# A minibinder interface on an HxlR-type protein

A site that mixes nonpolar side chains with charged ones poses a chemical problem: a binder has to cover the greasy surface without cutting unpaired charges off from water. Here that site lay on the helices of an HTH hxlR-type domain-containing protein from Actinomycetes, and the starting point was a 67-residue minibinder.

Target sequence: MTDEQGSKYCESSVRATIDVIGGKWSMLVLWELLQSERRYADLQRHVGGISQKVLSSELRSLVGAGLVQREVVPAVPPEVTYRITDEGRSLRSVFAELHRWGSRTSEADGSRGADGAESPAR

Starting binder: SDAERRREILREARRRLRAAGISPRITDFIIKALARLMERDRLSVDELREKAGRFLDRVIRPLRARR

Computed backbone of the complex, before any changes:
Amino acid sequence: MTDEQGSKYCESSVRATIDVIGGKWSMLVLWELLQSERRYADLQRHVGGISQKVLSSELRSLVGAGLVQREVVPAVPPEVTYRITDEGRSLRSVFAELHRWGSRTSEADGSRGADGAESPAR
Amino acid sequence: SDAERRREILREARRRLRAAGISPRITDFIIKALARLMERDRLSVDELREKAGRFLDRVIRPLRARR
Repeated sequence: MTDEQGSKYCESSVRATIDVIGGKWSMLVLWELLQSERRYADLQRHVGGISQKVLSSELRSLVGAGLVQREVVPAVPPEVTYRITDEGRSLRSVFAELHRWGSRTSEADGSRGADGAESPAR
Repeated sequence: SDAERRREILREARRRLRAAGISPRITDFIIKALARLMERDRLSVDELREKAGRFLDRVIRPLRARR
């Protein structure tokens, strides 16, 4: 194993767990906004690897779900700031439990259990 | 099969989240994450069901008490 010192999520980082879980854009966006409110460009940079089209779609969904609040800041061009709502902040426990589960899996699994021999074959 | 049993755990989890008043979007979020964790974990299906149940207990309570 080359990246991450030979483990997929051995660093017990919540970010690393989210990356492994897949379907990750909404979770990564929420995780970054749990850390602080962010301007659109900062959010895109912190999430990393996400296109503007995808980020906009994910944010629209999160705003519609009441987890994120969007504000337009007067600027040229206008800047949009996103922040976690009170309801969204309650998801901190969800991320804690994902991290707890993922950390134990990463440590116990040691990168061998995700071998394709067990899943893709059957 | 194990795959069908895992699907059943996820269906039950979805029903619990919906019954608790959790929005469909948040529910989808949680179910996708749970499914991936269960795929990677080497636990038996019975152990996964128990672990998923406790996971849901721990996430639902704060989601319902969010004020």

All structures and effects on binding were computed, and none was measured. Each design was made from the best design so far and compared with it, and substitutions were carried forward only where stated. Target residues are labelled as such; all others are the binder's.

## Helices 2 and 3 along the target's nonpolar face

Modeling suggested that, upon A33Y/M38F/R40N/K51V, the binder lost much of its affinity. In helix 2, A33 had rested on target L98, M38 on target W101 and R40 on target V20, while K51 reached the same tryptophan from helix 3. The variant could not be placed reliably. Two new rings may have crowded the interface, but no substitution was tested separately.

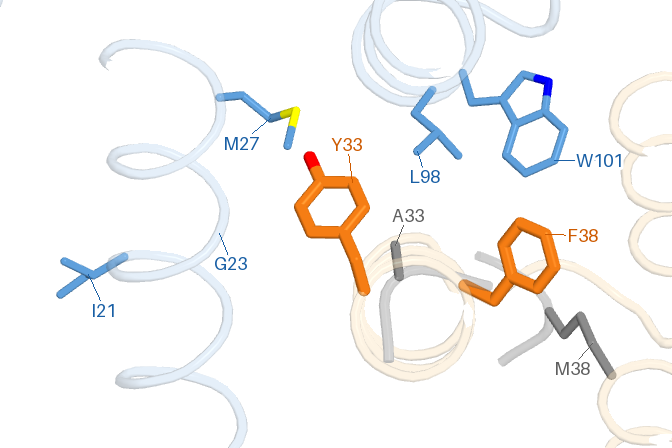
A33Y/M38F near target I21, M27, L98 and W101, with old side chains gray, new ones orange and target residues blue. The close-ups each come from a single predicted structure, whose polar contacts are dashed; only those that persist from model to model count as bonds in the text.

In the F55N variant, the binder's predicted hold on the target was much weaker. F55, in helix 3, had lain across target E97, L98 and W101. No dependable pose emerged, probably because a small polar amide could not replace the ring's broad nonpolar surface.

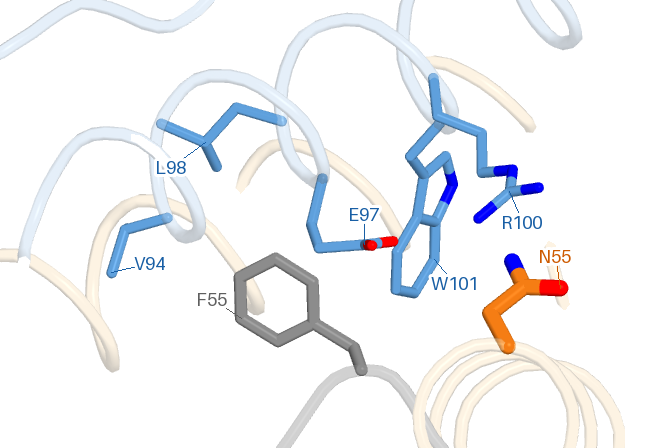
F55N laid onto the earlier design's pose, beside target E97, L98 and W101.

What L37V/P62G did to predicted binding was strengthen it, and both substitutions were carried forward. In helix 2, the shorter V37 kept leucine's contacts with target I21, L98 and W101. In helix 3, G62 only grazed target S93, where proline had packed. K51 gained a hydrogen bond to the backbone of target W101, while R36 lost one to the backbone of target I21. Less bulk, or the removal of a proline from a helix, may have let the binder settle differently.

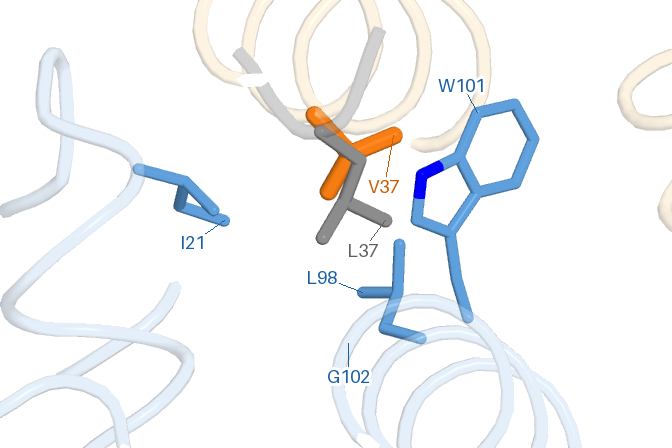
L37V among target I21, L98 and W101.

R36V/M38E, against the best design so far, was predicted to bind much more weakly. In helix 2, R36 had touched target I21 and G22, hydrogen-bonding to the latter's backbone, and M38 had met target W101. The variant's placement was uncertain. Valine's side chain cannot form that bond, and glutamate may have suited the tryptophan ring poorly.

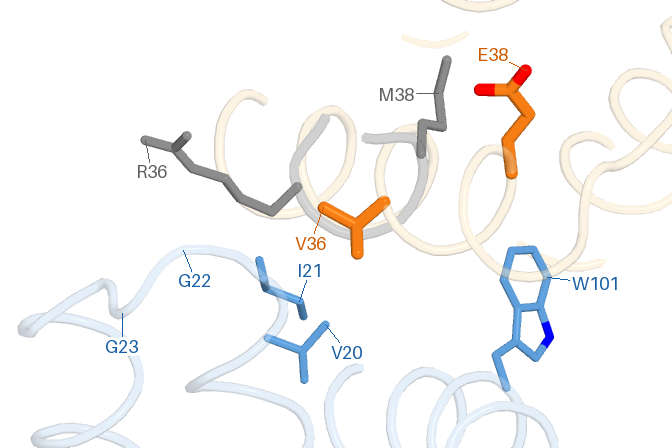
R36V/M38E with target I21, G22 and W101.

Upon A33D/L34G, modeling suggested a large loss of affinity. These helix 2 residues had contacted target L98 and W101, respectively, and no trustworthy complex was obtained without them. A carboxylate beside leucine could have been costly, as could a glycine that removed packing and loosened the helix.

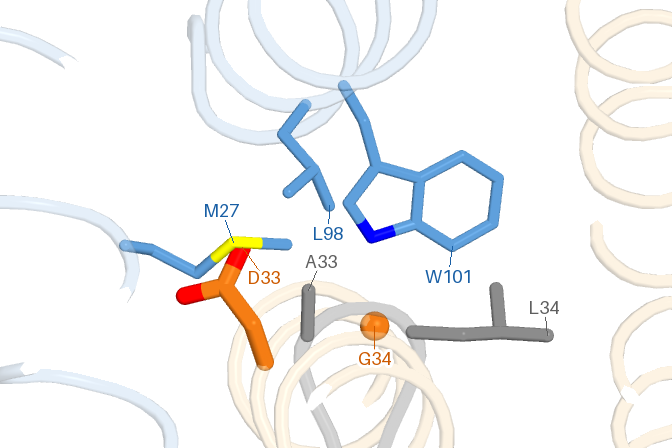
A33D/L34G facing target M27, L98 and W101.

## Around target W101 and V94

In the A52W variant, the computed hold on the target was far weaker. A52, in helix 3, had sat against target W101. The variant had no reliable pose, which suggested that a space fitting a methyl group could not take an indole.

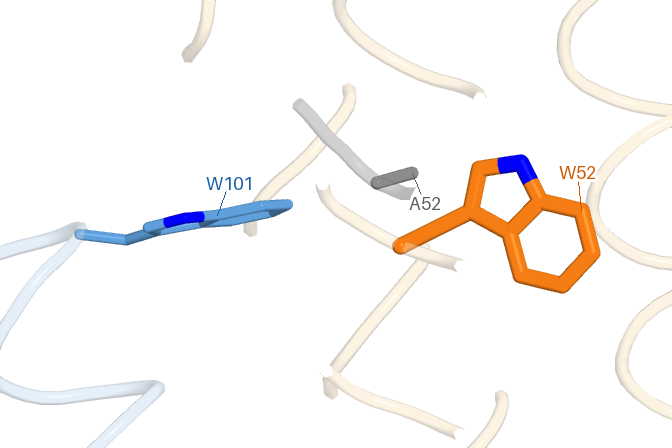
A52W next to target W101.

What I30K did to modeled binding was weaken it greatly. I30, in helix 2, had packed against target V94. The lysine variant could not be positioned with confidence; burying a charge against valine was a likely cause.

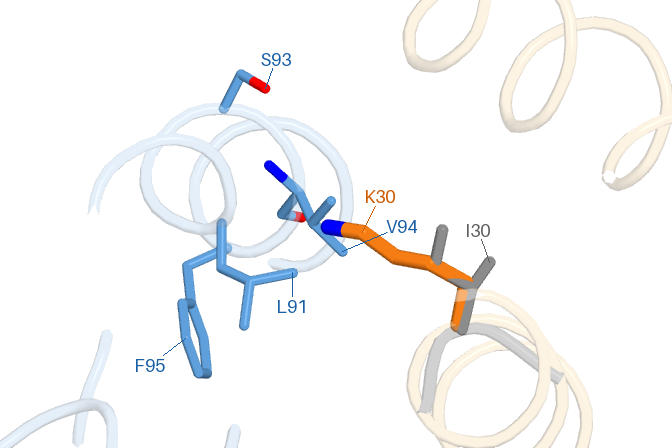
I30K laid onto the earlier design's pose, near target L91, V94 and F95.

A52F, compared with the best design so far, gave weaker predicted binding. F52 still touched target W101, but L34, M38 and L48 all lost contact with it. As with tryptophan at this position, bulk seemed to be the trouble, with one ring displacing several neighbors.

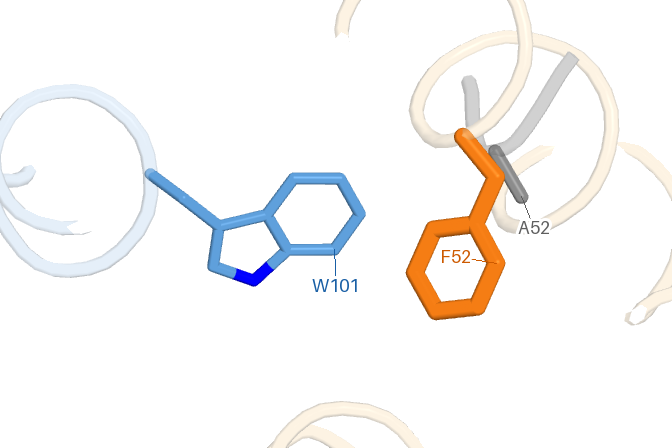
A52F beside target W101.

Modeling suggested that R36F/V37L/K51R/A52V cost the binder affinity. F36 lay on target V20 and I21 without arginine's bond to target G22, and L37 kept target L98 and W101 but left target I21. R51 preserved the backbone bond to target W101 and packed against the like-charged target R104. V52 still met the tryptophan, while F55 lost it. Crowding at position 52 was again plausible, though not isolated.

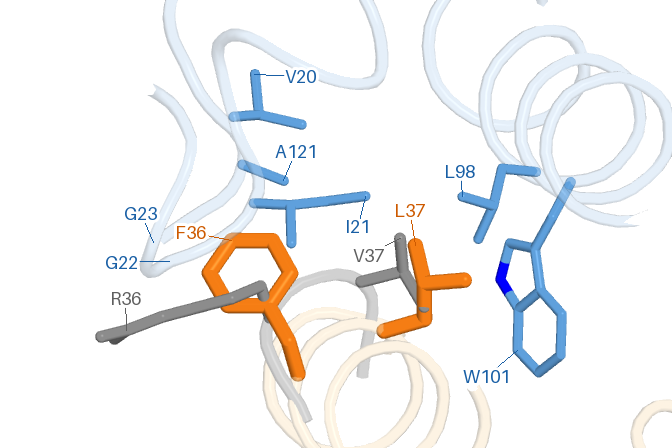
R36F/V37L with target V20, I21, G22, L98 and W101.

## The rim of the interface and its neighbors

In the R25Q variant, the binder's predicted hold was stronger, and the substitution was kept. Both side chains, in helix 2, rested on target A65. Elsewhere, R36 came into contact with target K24, despite their like charges. These contacts did not explain the gain.

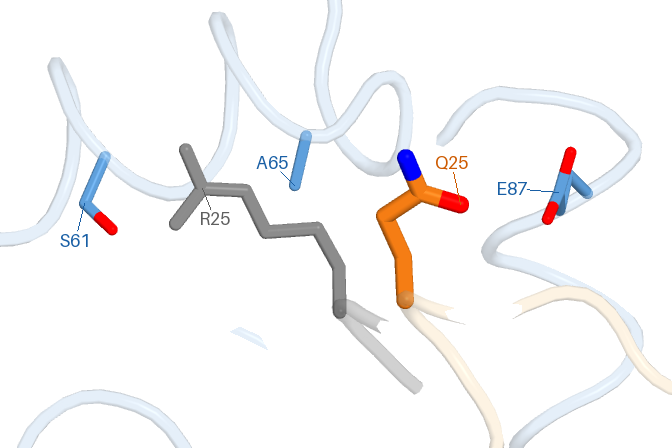
R25Q near target S61, A65 and E87.

The computed effect of F29Y/V37I/R58T/R66Q was to weaken binding. F29, in helix 2, had nestled among target M27, L30, L91, V94 and F95, whereas Y29 retained only target L30, perhaps because its hydroxyl suited that nonpolar pocket poorly. I37 traded target I21 for target L98. In helix 3, T58 kept target E97 but left target R100, and Q66 stayed on target S90. K51 also lost its backbone bond to target W101, so several causes were possible.

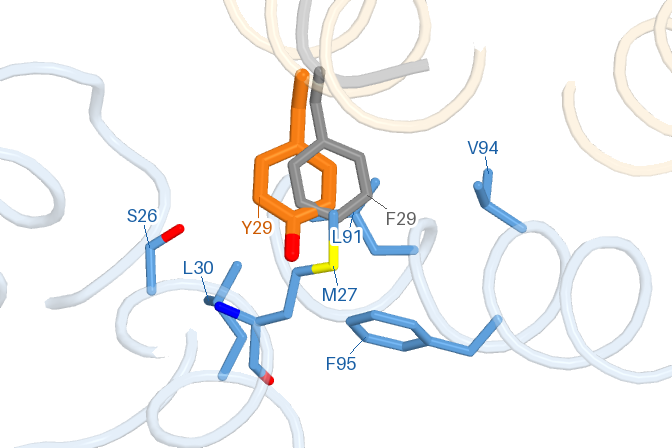
F29Y among target M27, L30, L91, V94 and F95.

Q25Y/V37M/L48M/L63S, set against the best design so far, was much weaker in predicted binding. The pose shifted, with Y25 adding target L67 and M37 exchanging target I21 for target V20. In helix 3, M48 lost leucine's contact with target W101, and S63 merely brushed target S90 and S93, where leucine had covered target S90 and V94. F29 slipped off target L30 and F95. The lost packing apparently outweighed the gains, which included a salt bridge from R58 to target E97.

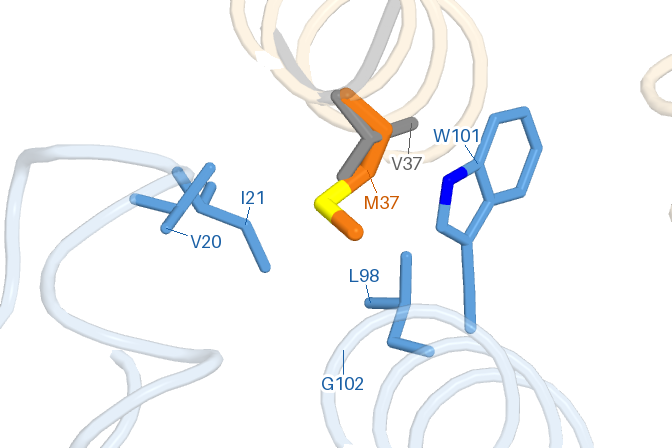
V37M near target V20, I21 and W101, with the old binder laid onto the new pose.

Upon D41L, the modeled affinity fell sharply. D41, in the loop between helices 2 and 3, had hydrogen-bonded to target W101, which leucine could only lean against. L48's contact and K51's bond with that tryptophan also disappeared, as did R40's contact with target V20, although R58 gained a salt bridge to target E97. The aspartate probably helped align this whole region.

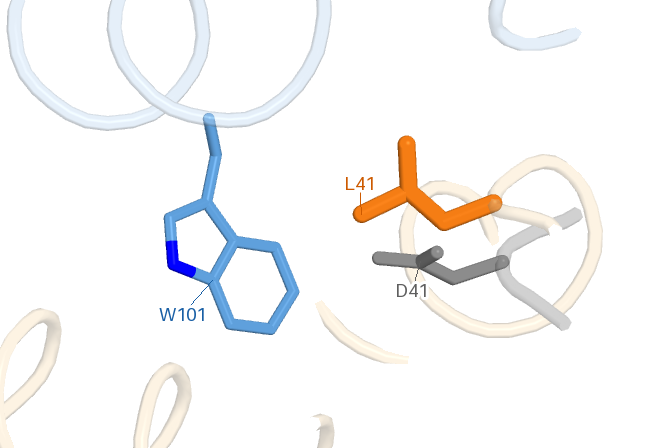
D41L alongside target W101.

In the L63G variant, the predicted hold was weaker. L63 had covered target S90 and V94, while glycine scarcely reached target S93. I26 gained target L67, but R36 left target K24 and R40 left target I21. As with serine here, a likely cost was the loss of nonpolar cover late in helix 3.

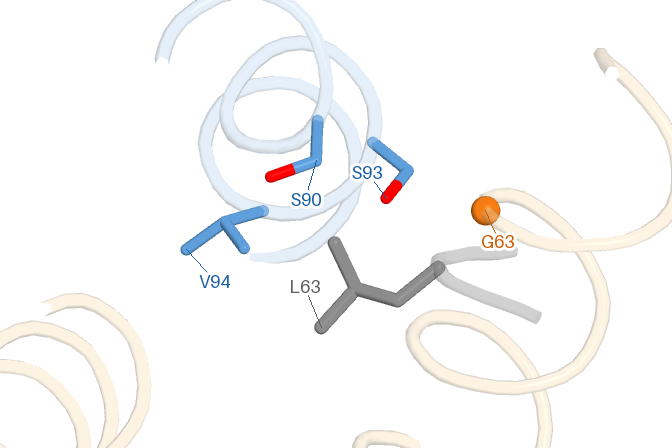
L63G opposite target S90, S93 and V94.

## Across both binding helices

What A33Q/D41K/R58K/L63Y did to predicted binding was weaken it severely. The original residues had supplied packing on target L98 (A33), a hydrogen bond to target W101 (D41), and contacts with target E97 and R100 (R58) and target S90 and V94 (L63). No credible pose remained. Enlarging position 33 and reversing the loop's charge were both plausible causes.

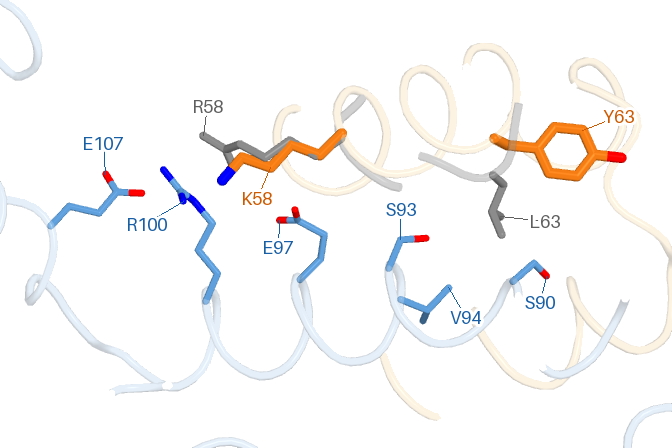
R58K/L63Y laid onto the earlier design's pose, near target S90, V94, E97 and R100.

I30T/R36Y/V59A/R66A, versus the best design so far, was predicted to bind more strongly, and all four were carried forward. R36 had touched target I21 and the like-charged target K24; Y36 lay against target K24 and M27, possibly relieving repulsion. T30 kept the contact with target V94 and, unlike lysine, brought no charge. In helix 3, A59 only skimmed target S93 and E97, where valine had packed on target V94 and E97, and A66 remained on target S90. The pose shifted, giving R58 a salt bridge to target E97 while V37 left target I21 and R40 left target V20. No single substitution could be credited.

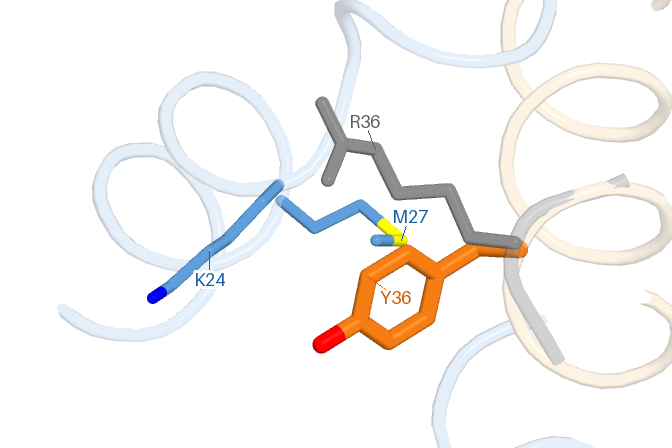
R36Y beside target K24 and M27, with the old binder laid onto the new pose.

Modeling suggested that, upon Q25M/F29M/M38V/K51N, affinity dropped steeply. Q25 had touched target A65, and F29 had sat among target S26, M27, L30, L91 and F95. M38 and K51 had both met target W101, with K51 also bonding to its backbone. The variant's pose was unresolved, but losing the ring and shortening two side chains around the tryptophan could each have contributed.

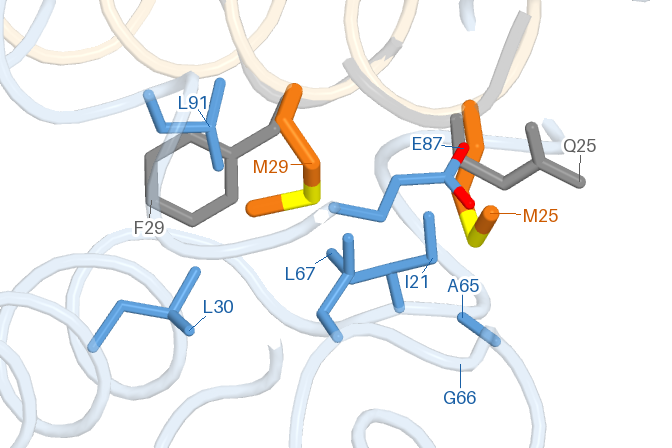
Q25M/F29M with target L30, A65, L67 and L91.

In the A3N/I26N/K32H/G62Y variant, the computed hold was far weaker. A3, in helix 1, had made no lasting target contact. In helix 2, I26 had lain on target E87 and L91 and K32 on target D19, while G62 had hardly met target S93. With no reliable pose, the possible causes included lost nonpolar packing at 26, lost positive charge at 32 and added bulk at 62.

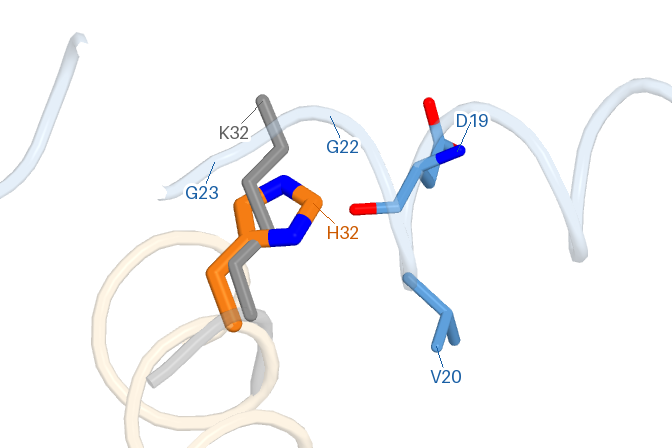
K32H laid onto the earlier design's pose, near target D19 and V20.

## The whole interface

The best design overall carried R25Q/I30T/R36Y/L37V/V59A/P62G/R66A. It was predicted to bind far better than the starting binder, and its interface was modeled with confidence.

Final binder: SDAERRREILREARRRLRAAGISPQITDFTIKALAYVMERDRLSVDELREKAGRFLDRAIRGLRAAR

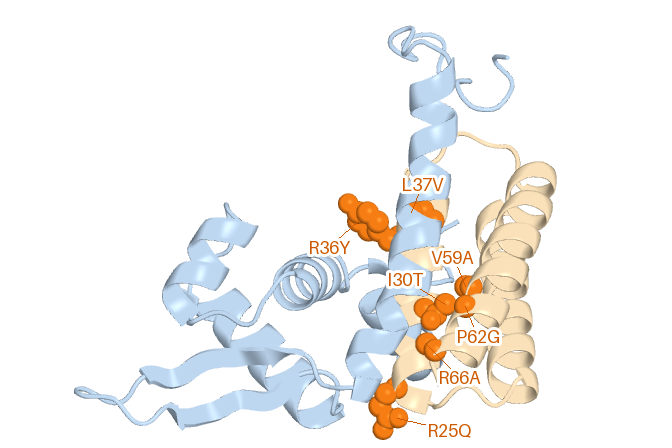
The final complex, with the target pale blue, the binder pale orange and side chains that differ from the start as orange spheres.

The predictions favored a binder that surrounded target W101 with L34, V37, M38, L48 and F55, with hydrogen bonds from D41 and K51. Single substitutions supported an aromatic ring at 55, a hydrogen-bond acceptor at 41, a small residue at 52, a nonpolar side chain such as leucine at 63, and glutamine over arginine at 25. Less directly, combined substitutions favored phenylalanine at 29 in the pocket by target L30 and F95, alanine at 33 against target L98, valine at 37, and tyrosine at 36 beside target K24.

The predictions argued against bulk at 52, a small polar residue at 55, leucine in place of the loop's aspartate, and lysine at 30, where uncharged isoleucine and threonine were both accommodated. A salt bridge from R58 to target E97 appeared in better and worse designs alike, and did not make up for disturbed packing and hydrogen bonding around target W101.